The target was a bacterial cysteine methyltransferase, possibly a single domain of the full protein, and the binder was a 118-residue nanobody.

Target sequence: MEDPREAVRAVAATIRPGQVMTYGEIAVETGLHPRQVGRHVAALEDIPWWRIVRADGTPATCHGGTAPSLLAQEHVPFRGRRVDLRALASTPDPGRSPGGTA

Starting nanobody: QVKLEESGGGLVQAGGSLRLSCAASGSPISRFNVGWFRQAPGKEREFVADIQRIRGYTYYADSVKGRFTIYRDNYKNTVYLQMNSLKPEDTAVYYCNAKDLRLLEHYWGQGTQVTVSS

This is the structural model for those sequences.
Amino acid sequence: MEDPREAVRAVAATIRPGQVMTYGEIAVETGLHPRQVGRHVAALEDIPWWRIVRADGTPATCHGGTAPSLLAQEHVPFRGRRVDLRALASTPDPGRSPGGTA
Amino acid sequence: QVKLEESGGGLVQAGGSLRLSCAASGSPISRFNVGWFRQAPGKEREFVADIQRIRGYTYYADSVKGRFTIYRDNYKNTVYLQMNSLKPEDTAVYYCNAKDLRLLEHYWGQGTQVTVSS
């Protein structure tokens, strides 16, 4: 994909129900500045925009502030009004590092 | 550029276990979203599981949830698929896929055969 907006669309499309990414994380993935990511996210209507949050876990305020309700329906953990990003960073990986497994 | 080599396939009886490995060379595996797909004879390739670069999110097809586990070992530059409680319908060639979302490129391994006898 040669288009910055399409790169943002491609990364955003990988975020599944119950997951979130920050604008900064998408910026790293796409090689764009976070402000550019924000502009592209705002322009894209066919992405899970409610799963994209600020670095502190603050949900999007667009679309009438419906992101918190959508995230709650997907069982995204909250701490107060913010997504609990630390709880999501450690989604269990059963079979964890297999050191010593033969 | 990254090369992927799958291993760990074989013949196993139903109820048994196998661990597939997807070893990467030429680039760190941690740079990619990595997934497993499988293709049985006469069927289309289907998604099995993936692990994302960001936050290590994992996701599983409904048919394998609770039986299969995907995980990443950055030291060994390898992604694993632990397959437990195997069923004959799990018989397929299993393919590893690495997606570089920055370049919008996909890399595939050559596949490893898994055969589950009843």
């Amino acid at each position: 994909m040669e288009d910055p907006r399409e790169a943002v669309r491609a990364v955003a499309a990988t975020i599944r129900p119950g997951q979130v990414m920050t604008y900064g994380e998408i910026a790293v993935e796409t090689g764009l500045h976070p402000r550019q990511v924000g502009r592209h996210v705002a322009a894209l209507e066919d992405i899970p925009w409610w799963r994209i949050v600020r670095a502190d876990g603050t949900p999007a305020t667009c679309h009438g502030g419906t992101a918190p309700s959508l995230l709650a329906q997907e069982h995204v953990p909250f701490r107060g009004r913010r997504v609990d990003l630390r709880a999501l960073a450690s989604t269990p990986d059963p079979g964890r590092s297999p050191g010593g497994t033969a | 550029q990254v090369k992927l080599e799958e291993s760990g396939g074989g013949l196993v009886q139903a109820g048994g276990s196998l661990r597939l490995s997807c070893a990467a060379s030429g680039s760190p595996i941690s740079r990619f979203n990595v997934g497993w797909f499988r293709q049985a004879p006469g069927k289309e390739r289907e998604f099995v599981a993936d692990i994302q670069r960001i936050r290590g999110y994992t996701y599983y097809a409904d048919s394998v949830k609770g039986r299969f586990t995907i995980y990443r070992d950055n030291y060994k530059n390898t992604v694993y698929l632990q397959m437990n409680s195997l069923k004959p319908e799990d018989t397929a060639v299993y393919y590893c896929n690495a997606k570089d979302l920055r370049l919008l490129e996909h890399y595939w391994g050559q596949g490893t055969q898994v055969t589950v006898s009843s």

The site spanned short helices and their connecting loops, with acidic E25 and E29, basic R16 and nonpolar V11, V20 and M21. The starting nanobody met it mainly through CDR2, with some help from CDR3. Numbering runs sequentially along each chain rather than by an antibody scheme.

All structures and binding effects here came from computation, and none was tested experimentally. Each design was made from, and compared with, the best one so far, called the incumbent.

## Design 1: Q52S

Binder Q52, in CDR2, hydrogen-bonded to the backbone of target T14. The Q52S substitution was predicted to be roughly neutral for affinity, and the incumbent stayed. Serine made no steady contact and the pose shifted, suggesting that glutamine's bond had contributed little.

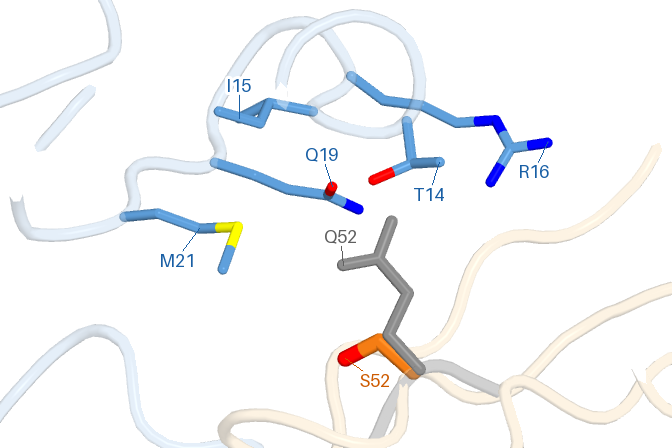
Q52S near target T14, R16 and M21, with the old side chain in gray, the new one in orange and target residues in blue. These views use one predicted model apiece and draw its polar contacts as dashes; a bond that most other predictions lack is treated as absent in the text.

## Design 2: R55M

Binder R55, in CDR2, packed against target E25 and L85, forming a salt bridge with the first and a hydrogen bond to the backbone of the second. With R55M made, the binder was expected to bind far worse. No reliable pose emerged. Methionine is long but uncharged and cannot donate side-chain hydrogen bonds, so it probably removed an anchor.

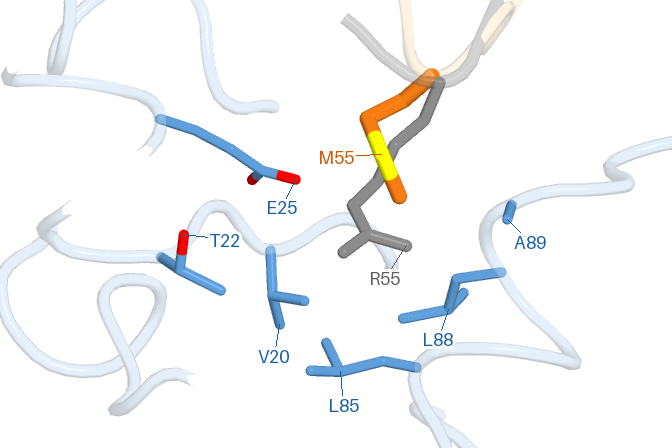
R55M laid onto the earlier design's pose, near target E25 and L85.

## Design 3: Y59W

Binder Y59, at the end of CDR2, rested against target R16. With Y59W in place, predicted binding rose sharply, and this design became the incumbent. Tryptophan covered target P17 as well as R16. Its larger ring likely offered more surface to both the arginine and the proline.

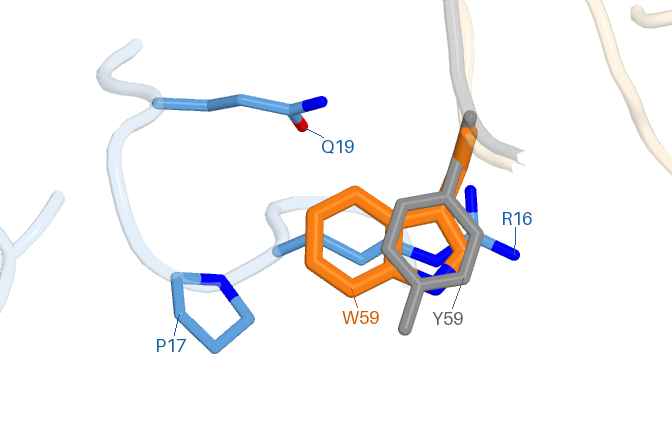
Y59W beside target R16, P17 and Q19.

## Design 4: R55K

In the new incumbent, binder R55 held target E25 and L85 as before and shared a backbone hydrogen bond with target S90. R55K was annotated as reducing predicted affinity. Lysine kept the E25 salt bridge and packed on target M21, but lost L85 and S90. The pose shifted, and binder I54 left target E25 while binder T58 gained a bond to target D93. Charge apparently did part of the job, with arginine's reach and branched head supplying the rest.

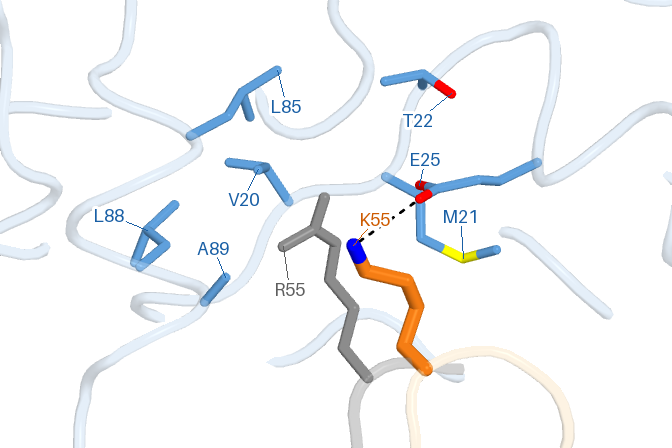
R55K among target M21, E25 and L85.

## Design 5: L101I

Binder L101, in CDR3, packed on target V11. On making L101I, recognition of the target was predicted to deteriorate. Isoleucine touched both target A10 and V11, so the contacts did not explain the loss. Branching nearer the backbone may have suited the loop less well.

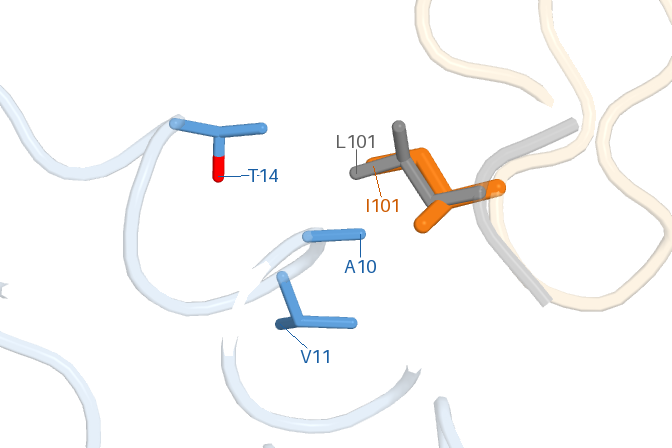
L101I facing target A10, V11 and T14.

## Design 6: Y57I

Binder Y57, in CDR2, lay against target Q19, V20 and A89 and hydrogen-bonded to the V20 backbone. Much weaker binding was computed for Y57I. The model found no dependable placement, plausibly because isoleucine offers neither a flat ring nor a hydrogen-bonding side chain.

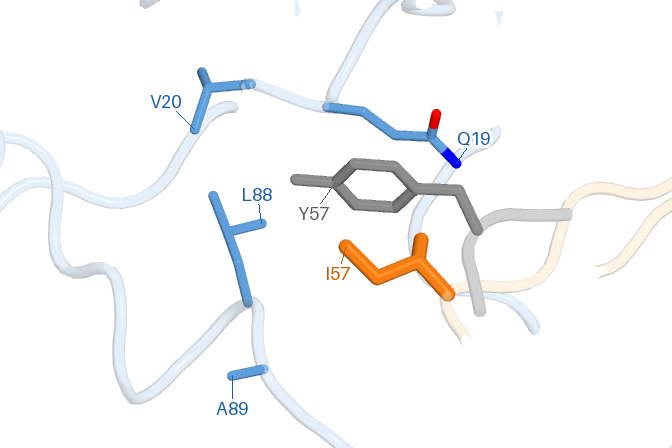
Y57I near target Q19, V20 and A89.

## Design 7: G56A+R102S+L103F

Binder G56, in CDR2, grazed target A89 and S90. In CDR3, R102 brushed target M1, E29, T30 and G31, while L103 had no steady partner. The G56A+R102S+L103F substitutions were predicted to reduce affinity. S102 hydrogen-bonded to the target E29 backbone, but A56 and F103 made no lasting contact. The loss could not be assigned to any one edit.

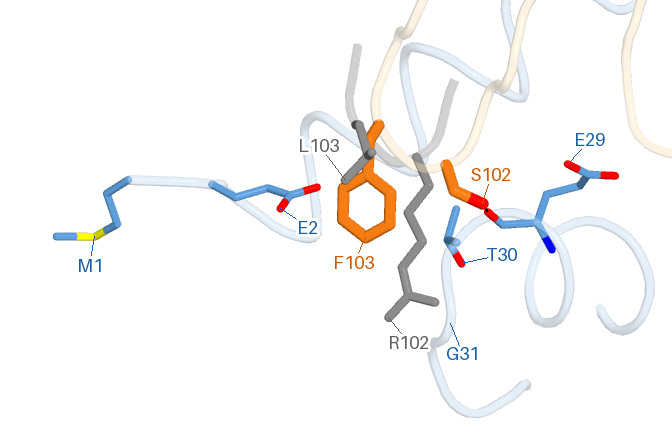
R102S and L103F near target M1, E2, E29 and T30.

## Design 8: R102T

This edit changed only binder R102, with its light contacts to target M1 and E29 through G31. With R102T made, the binder was expected to bind worse. Threonine found no steady partner. A long, positive side chain may help near acidic target E29 even when loosely placed.

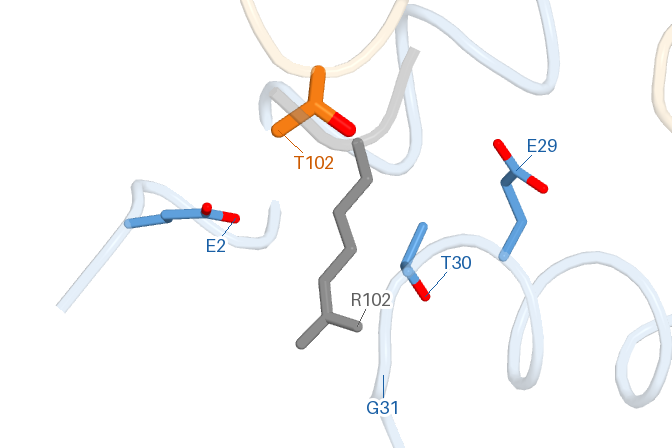
R102T near target E29, T30 and G31.

## Design 9: Y57M

Binder Y57 still packed on target Q19, V20 and A89, with its bond to the V20 backbone. With Y57M in place, predicted binding fell steeply, and no convincing pose was found. Flexible methionine fared like branched isoleucine, suggesting a need for tyrosine's ring, its hydroxyl or both.

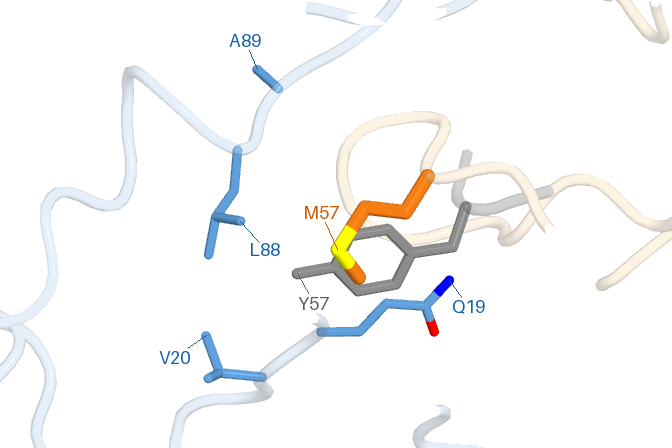
Y57M near target Q19, V20 and A89.

## Design 10: L103R

Binder L103 had no persistent contact with the target. L103R was annotated as about neutral for predicted affinity, and the incumbent stayed. Arginine also found no partner, which probably explained the lack of effect. Binder Q52 lost its bond to the target T14 backbone at no evident cost.

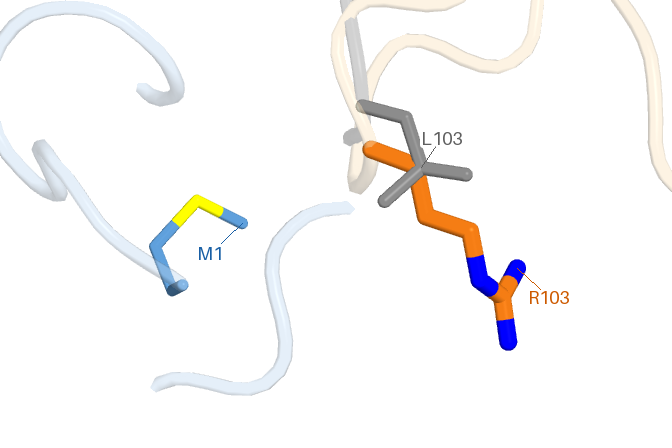
L103R near target M1.

## Design 11: Q52N

Binder Q52 in the incumbent still bonded to the target T14 backbone. On making Q52N, recognition was predicted to improve, and this design became the incumbent. The pose shifted and asparagine hydrogen-bonded to T14 itself. An amide one carbon shorter seemed to fit the gap better, whereas serine had apparently been too short.

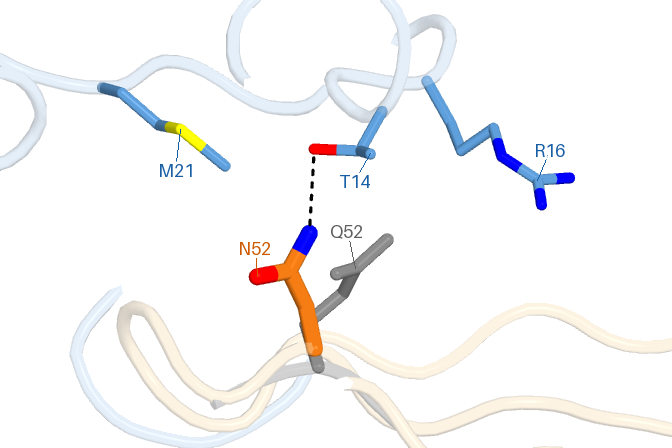
Q52N near target T14, R16 and M21.

## Design 12: R53K+D100N+L103R

Binder R53, in CDR2, packed on target E29 and formed a salt bridge with it. In CDR3, D100 had no steady contact and L103 just reached target E2. Tighter binding was computed for R53K+D100N+L103R, and all three edits were carried forward.

K53 preserved both E29 interactions, and N100 remained without a partner. R103 formed a salt bridge with target E2, and binder L104 gained packing on target E6. A more positive CDR3 plausibly suited this acidic stretch, but L103R alone had been neutral in an earlier background, so no single edit could take the credit.

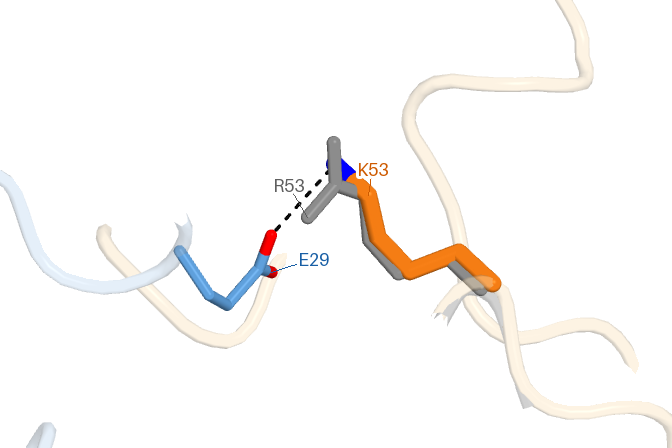
R53K beside target E29.

## Design 13: W59Y

Binder W59 covered target R16 and P17. The W59Y substitution, a reversion, was predicted to reduce affinity. Tyrosine kept R16 but lost P17, supporting the idea that the larger ring's extra coverage mattered in this background too.

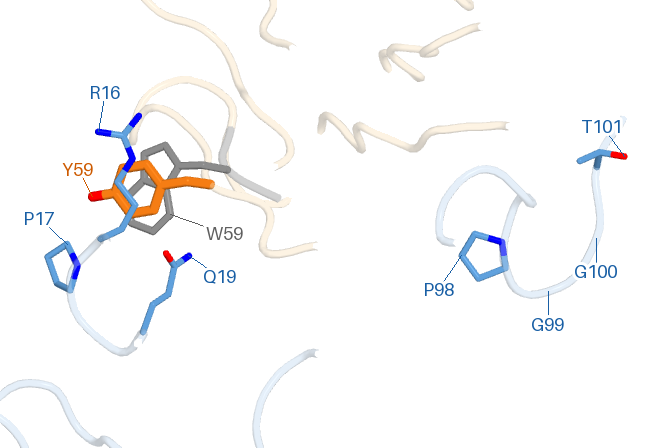
W59Y near target R16, P17 and Q19.

## Design 14: N52S

Binder N52 hydrogen-bonded to target T14. With N52S made, the binder was expected to bind worse. Serine again made no steady contact, and the pose shifted. Binder T58, R102 and L104 lost interactions with target Q19, V28 and E6, respectively, though R102 gained packing on target E29. Serine had matched glutamine but fell short of asparagine, whose bond probably helped seat the wider interface.

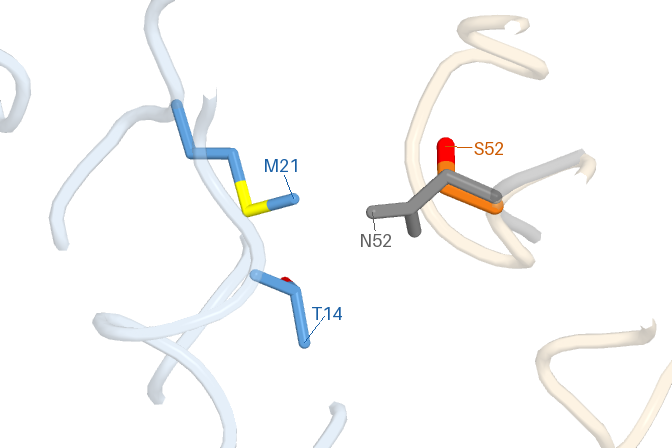
N52S near target T14 and M21.

## Design 15: L101N+R102F+L104A

Binder L101 packed on target A10 and V11, and L104 on target E6. Binder R102 now bonded to the backbone of target V28 and E29 and packed on T30. With L101N+R102F+L104A in place, predicted binding fell sharply.

In a shifted pose, N101 only grazed target A10, F102 packed on target A7 and T30 without the hydrogen bonds, and A104 had no steady contact. Losing both leucines' packing and arginine's bonds likely added up, though their shares could not be separated.

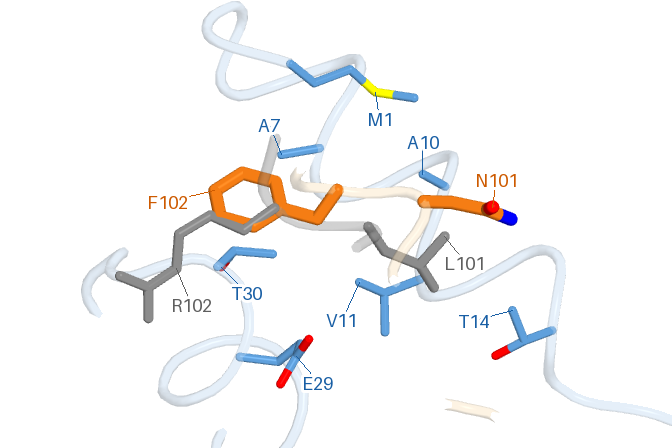
R102F and L101N near target A7, A10, V11 and T30.

## Design 16: L101W

Binder L101 sat against the helix carrying target A10 and V11. L101W was annotated as reducing predicted affinity. Tryptophan kept both contacts and added target T14, while binder R102 picked up target M1. As with isoleucine, the added contacts left the loss unexplained, and leucine's shape may simply have fitted best.

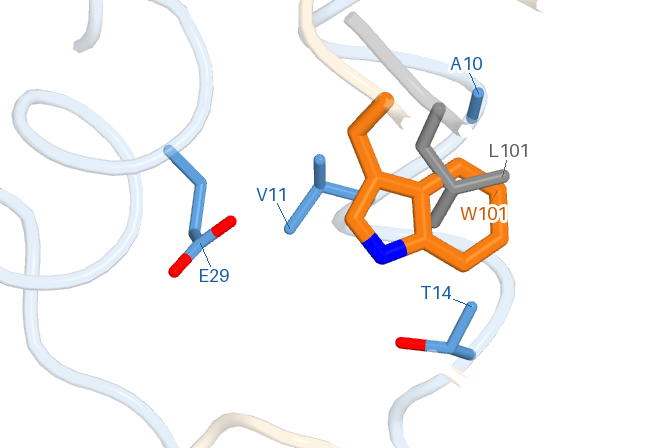
L101W against target A10, V11 and T14.

## What the predictions favored

The best overall was design 12, which carried Q52N+R53K+Y59W+D100N+L103R relative to the start. It was predicted to bind far better than the starting nanobody, with a confidently modeled interface.

Final nanobody: QVKLEESGGGLVQAGGSLRLSCAASGSPISRFNVGWFRQAPGKEREFVADINKIRGYTWYADSVKGRFTIYRDNYKNTVYLQMNSLKPEDTAVYYCNAKNLRRLEHYWGQGTQVTVSS

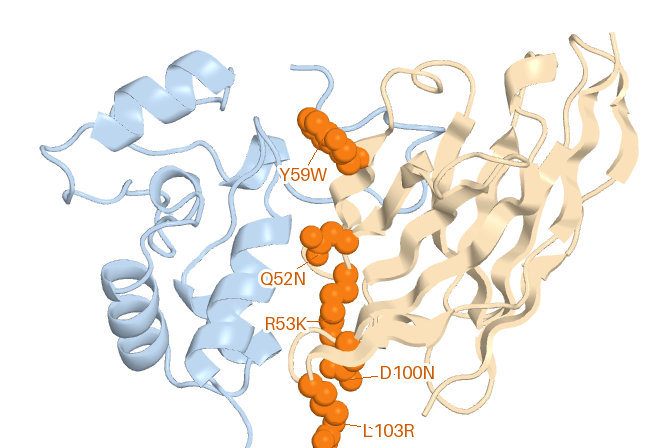
The final complex, with the target in pale blue, the binder in pale orange and side chains that differ from the start as orange spheres.

In CDR2, the predictions favored arginine at binder position 55 for target E25 and L85, and tyrosine at 57 for target Q19 and V20. They also favored tryptophan at 59 over target R16 and P17, and asparagine at 52 for target T14. A positive residue at 53, lysine or arginine, paired with target E29. Binder D50 paired with target R16 and I54 packed on target M21, E25 and E29, but neither was varied.

In CDR3, the preferred residues were leucine at 101 against target A10 and V11, and arginine at 102 near the backbone of target V28 and E29. Binder R103 and L104 met target E2 and E6, although their individual value was not established.

The predictions argued most strongly against aliphatic residues at 57, methionine at 55, and stripping CDR3 of its packing and hydrogen bonds together. Lysine at 55, serine in place of asparagine at 52, threonine at 102, and isoleucine or tryptophan at 101 were also disfavored, even where they added contacts.